Side-chain requirements of a minibinder against a DUF2007 domain-containing protein

A surface that mixes hydrophobic and charged side chains requires a binder to cover the former without stranding the latter away from water or a polar partner. The site examined here, on a DUF2007 domain-containing protein from Betaproteobacteria, posed this problem across helices, strands and loops. All effects on binding described below, like the structures, were computed rather than measured.

Target sequence: MKRLFSAQARVDAWLLRDRLAHANIDAHVFNEHMQSIVGDVPPDLAGPQVWVDDENYARACEVLEAFRAERERAGSVACSRCGEENPATFDLCWKCGGAL

Starting minibinder, 72 residues: SVEEYRLILRFIRAAHRVGMRELRREAERILRESGGSEKVREVVEAILRYPGFALKDMYDYFRRDLEEAENQ

In the starting model, the binder's third and fourth helices and their connecting loop lay mainly against the target's helices, while binder residues 18 to 24 met the region around target Glu85 and Trp94. Each candidate carried one replacement and was compared with the template, meaning the best design up to that point.

The first candidate carried Arg49Val in the binder's third helix, where arginine only grazed target Gln8 and Asp12. Predicted affinity fell steeply. No reliable binding arrangement emerged, and the faint original contacts did not explain so large a loss.

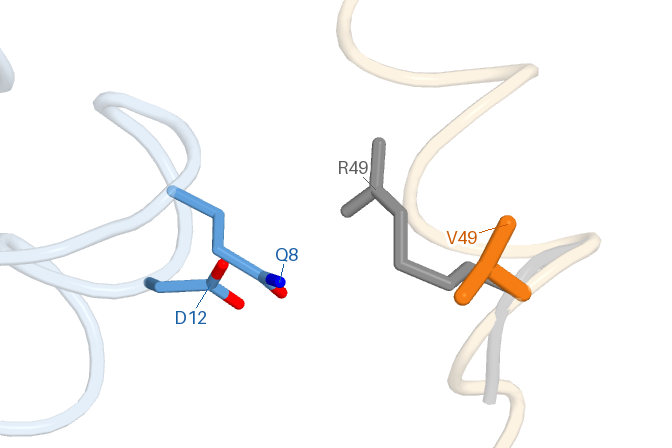
Arg49Val overlaid on the earlier pose, with the old side chain in gray, the new one in orange, and target Gln8 and Asp12 in blue. The close-ups each come from a single predicted structure, whose polar contacts are dashed; the text counts only contacts that most of the models share.

In the following loop, Pro51Ser replaced a proline that rested against target Gly75 and Pro87. The candidate ranked far worse and could not be placed with confidence. Proline restricts the backbone and offers a nonpolar ring, so serine may have cost the loop both shape and packing.

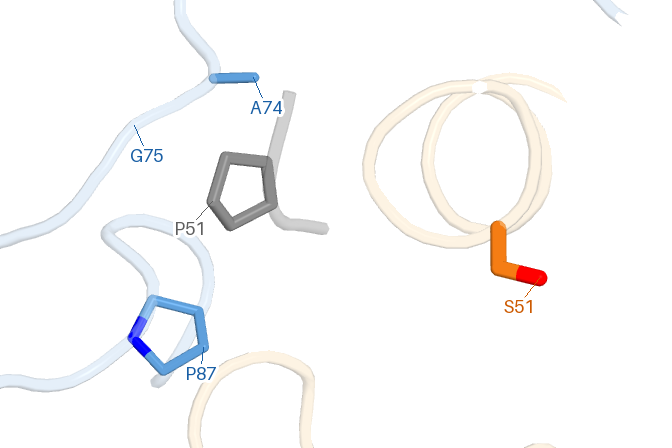
Pro51Ser overlaid on the earlier pose, near target Ala74, Gly75 and Pro87.

Ala15Lys altered a first-helix alanine that lightly touched target Pro87 and Phe90. It was predicted to be severely damaging, and the binding geometry became uncertain. A long, charged side chain probably suited this nonpolar patch poorly in both size and chemistry.

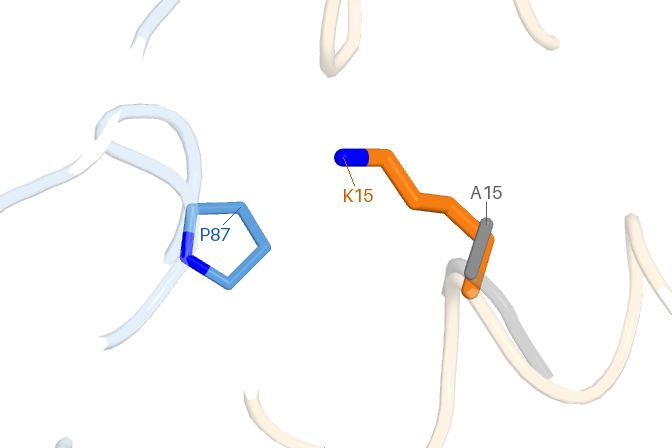
Ala15Lys overlaid on the earlier pose, beside target Pro87.

Arg21His, in the second helix, replaced an arginine that formed a salt bridge with target Glu84 but also lay near the positive charge of target Lys95. Predicted affinity fell, and no dependable pose was obtained. Histidine, shorter and mostly neutral, presumably could not sustain the bridge.

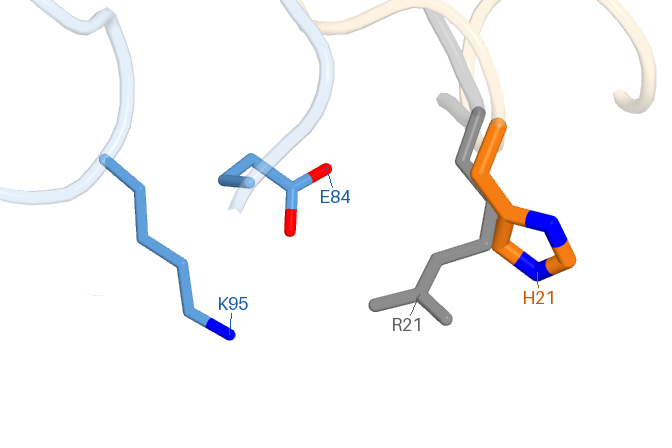
Arg21His with target Glu84 and Lys95.

Glu42Asp shortened a third-helix glutamate that packed against target Ala9 and held target Arg10 through a salt bridge and a hydrogen bond to its backbone. The replacement was predicted to be tolerated, with no clear gain, and was not retained. Aspartate merely brushed Ala9, while binder Arg49 gained packing against target Gln8. The original links to Arg10 therefore appeared dispensable, or else were compensated.

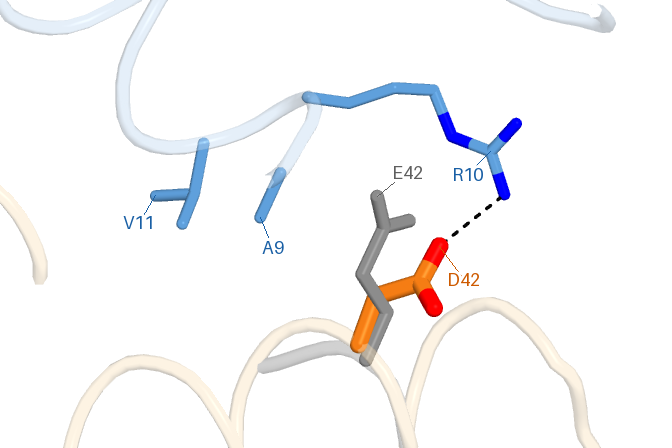
Glu42Asp with target Ala9, Arg10 and Val11.

Phe53Asn exchanged a loop phenylalanine lying against target Phe67, Glu70 and Arg71. It was computed to be highly unfavorable, leaving no credible pose. A small amide probably could not substitute for a ring that covered both an aromatic neighbor and the hydrocarbon portions of charged side chains.

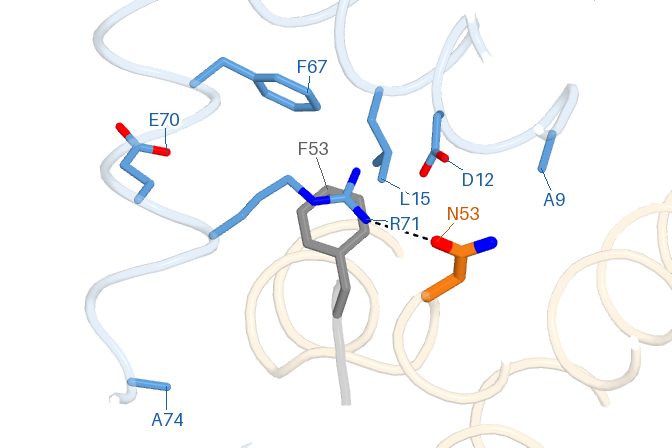
Phe53Asn with target residues including Phe67, Glu70 and Arg71.

Gly19Trp changed the loop between the first two helices, where glycine made marginal contact with target Glu85, Asn86, Pro87 and Trp94. This candidate ranked far worse, and its position on the target was unresolved. The indole may have lacked room, or the turn may have needed backbone angles most accessible to glycine.

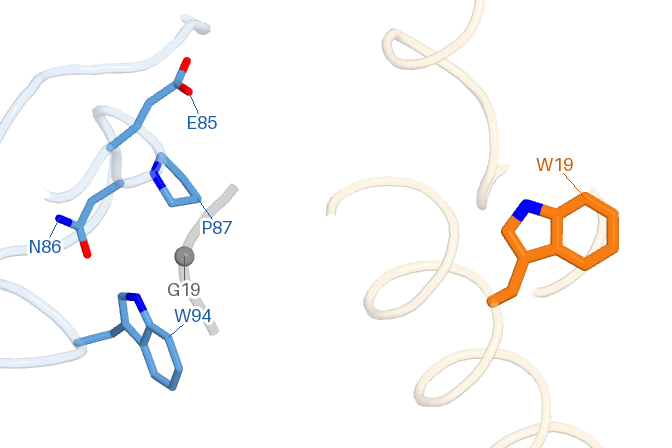
Gly19Trp overlaid on the earlier pose, with target Glu85, Asn86, Pro87 and Trp94.

Ala46Tyr, still on the starting template, replaced a third-helix alanine that scarcely reached target Val11. Predicted affinity rose, and the candidate became the template. Tyrosine packed against target Val11, Asp12 and Leu15 and hydrogen-bonded to Asp12, suggesting that its ring filled unused space while its hydroxyl satisfied a polar neighbor. Elsewhere, binder Tyr50 gained contact with target Ala74 and binder Arg64 formed a salt bridge with target Asp18, whereas binder Met58 and Phe62 lost their packing against Val11.

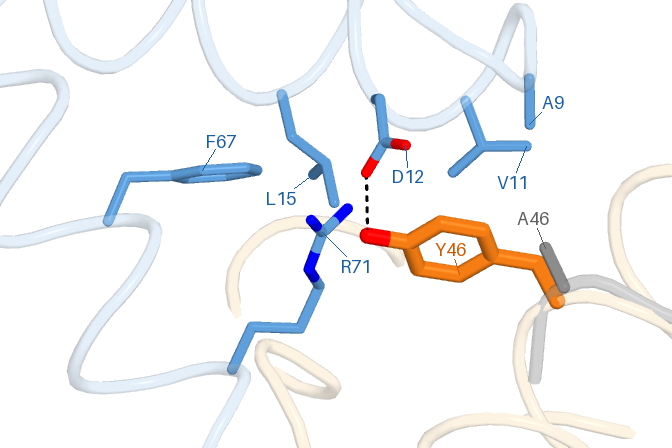
Ala46Tyr with target residues including Val11, Asp12 and Leu15.

On this template, Glu42Arg reversed the charge of the glutamate that lay against target Arg10 and paired with it. Predicted affinity dropped sharply, and no trustworthy complex was modelled. Since aspartate had been tolerated without the salt bridge, repulsion from Arg10 or added bulk was a likelier cause than loss of the bridge itself.

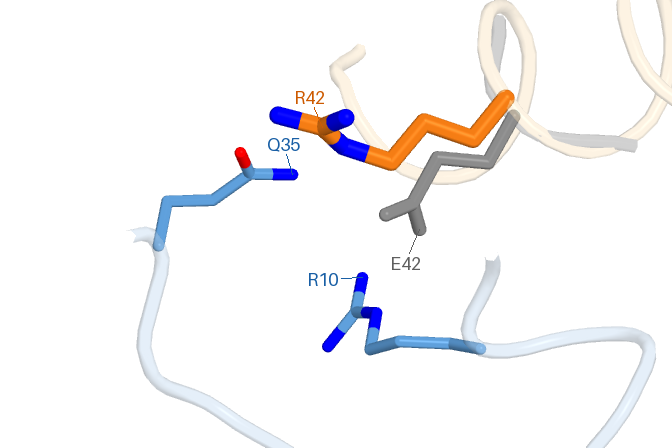
Glu42Arg overlaid on the earlier pose, with target Arg10 and Gln35.

Ala15Trp returned to the first-helix alanine, now in slight contact with target Phe90. The candidate ranked worse. Tryptophan did pack against target Pro87 and Phe90, but binder Val18 and Glu22 lost their hold on target Trp94. Together with the lysine result, this suggested that large side chains here disturbed the neighboring interface.

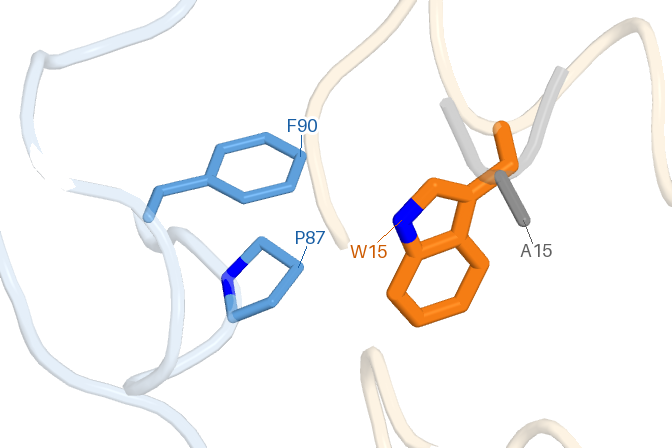
Ala15Trp with target Pro87 and Phe90.

Phe53Asn was then applied to the Tyr46 template, in which the ring still met target Phe67, Glu70 and Arg71. It was again predicted to be severely damaging, with no reliable placement. The packing added by Tyr46 apparently could not make up for the missing phenylalanine.

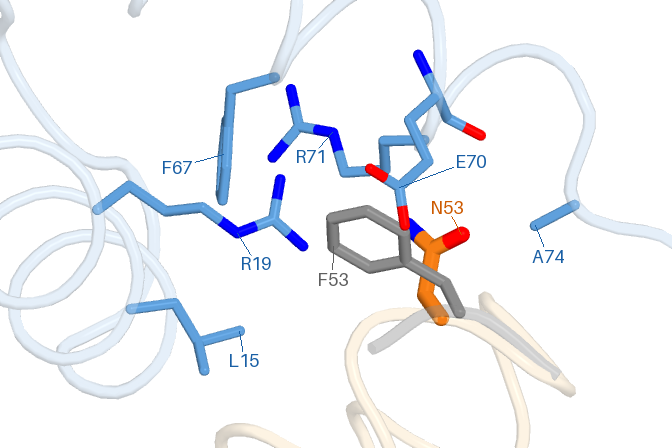
Phe53Asn overlaid on the earlier pose, with target residues including Phe67, Glu70 and Arg71.

Tyr50Phe removed the hydroxyl from a loop tyrosine resting on target Arg71 and Ala74. Predicted affinity was essentially unchanged, and the template kept tyrosine. Phenylalanine made the same contacts, implying that the ring did most of the work.

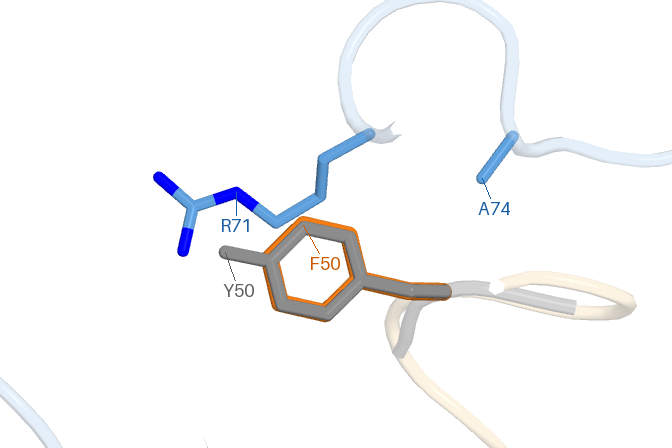
Tyr50Phe with target Arg71 and Ala74.

Phe53Gln put a longer amide than asparagine in place of the ring contacting target Phe67, Glu70 and Arg71. The result was computed to be strongly unfavorable. Glutamine retained only Arg71, and the binder shifted. Its Arg13 and His16 reached target Trp94, and His16 also met target Pro87, but its Val18 left Trp94 and its Met20 lost both packing and a backbone hydrogen bond with target Glu85. The phenyl ring thus seemed to help position distant parts of the interface, as neither amide could.

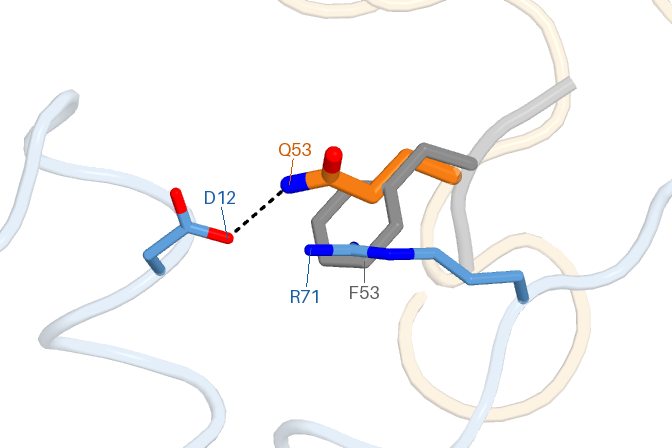
Phe53Gln with target Asp12 and Arg71, the old binder overlaid on the new pose.

Gly52Asp added an acidic side chain to the adjacent loop glycine, which only just touched target Thr89. Predicted affinity fell substantially. Aspartate skimmed target Ala74 and Pro87, and binder Phe53 gained packing against target Leu15 and Ala74. However, binder Val18 lost target Trp94, and binder Met20 lost its backbone bond to target Glu85 and its packing against Asn86. A side chain here may have reshaped the loop enough to unseat those contacts.

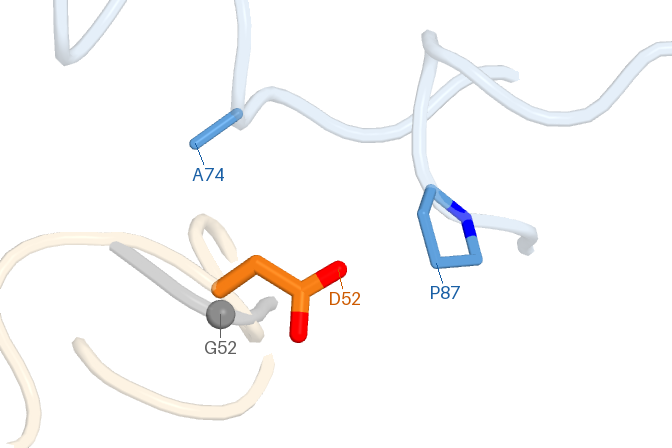
Gly52Asp with target Ala74 and Pro87, the old binder overlaid on the new pose.

In the fourth helix, Tyr61Ile replaced a tyrosine lying against target Trp14. The candidate ranked better and was carried forward as the template. Isoleucine packed against target Leu15 and Asp18 instead, and its compact, branched shape probably fitted this part of the target helix more closely.

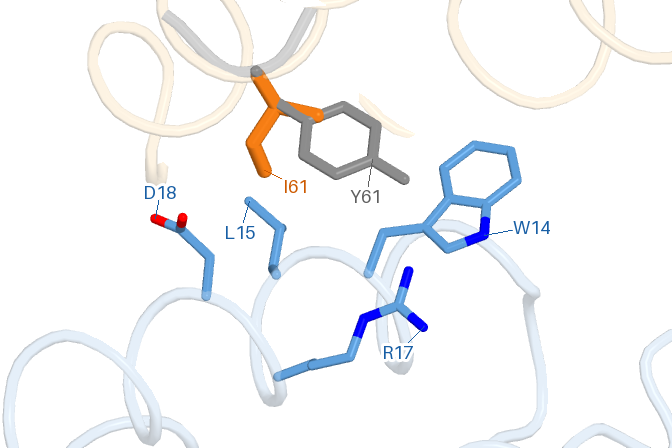
Tyr61Ile with target Trp14, Leu15, Arg17 and Asp18.

Met58Tyr, one helical turn away, replaced a methionine in contact with target Leu15. It was predicted to be highly damaging and was not kept. Tyrosine retained Leu15 and added target Val11, so the contacts did not explain the loss, although a rigid ring may have been harder to accommodate than flexible methionine.

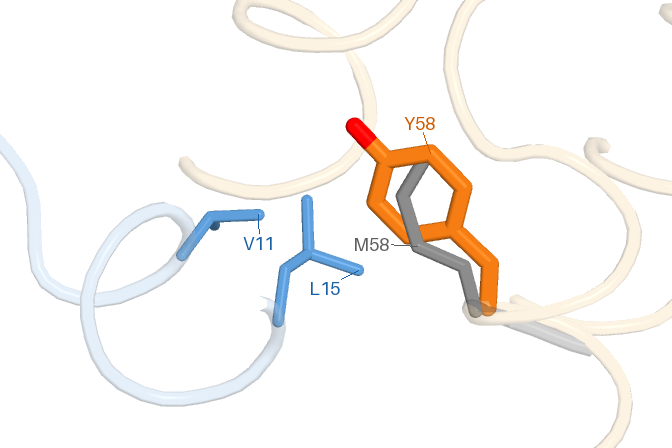
Met58Tyr with target Val11 and Leu15.

The best design overall was Ala46Tyr/Tyr61Ile, which ranked far better than the starting binder and had a confidently predicted interface.

Final sequence: SVEEYRLILRFIRAAHRVGMRELRREAERILRESGGSEKVREVVEYILRYPGFALKDMYDIFRRDLEEAENQ

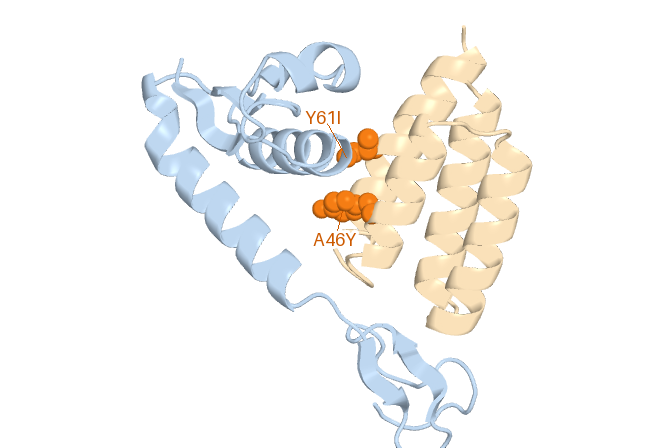
The whole final complex, with the target in pale blue, the binder in pale orange, and the side chains from Ala46Tyr/Tyr61Ile as orange spheres.

Against the target's Val11 to Asp18 segment, the predictions favored a binder with tyrosine at 46 for packing and a hydrogen bond to target Asp12, isoleucine over tyrosine at 61, and methionine over tyrosine at 58. Toward target Phe67 and Arg71, they favored a loop with either tyrosine or phenylalanine at 50, proline at 51, glycine at 52 and phenylalanine at 53. Either acidic residue served at 42, opposite target Arg10. The modelled interface also included binder positions that were never varied: Val18 and Glu22 on target Trp94, Met20 and Arg24 on target Glu85, Ala54 on target Leu15, Asp57 on target Arg19, and Phe62 on target Trp14.

In the binder, the predictions disfavored amides at 53, arginine at 42, large side chains at 15, and the replacements tried for Gly19, Arg21, Arg49, Pro51 and Gly52. Added contact was not sufficient in itself, and the favored designs filled space along the target's helices while preserving the contacts at its Glu85 and Trp94.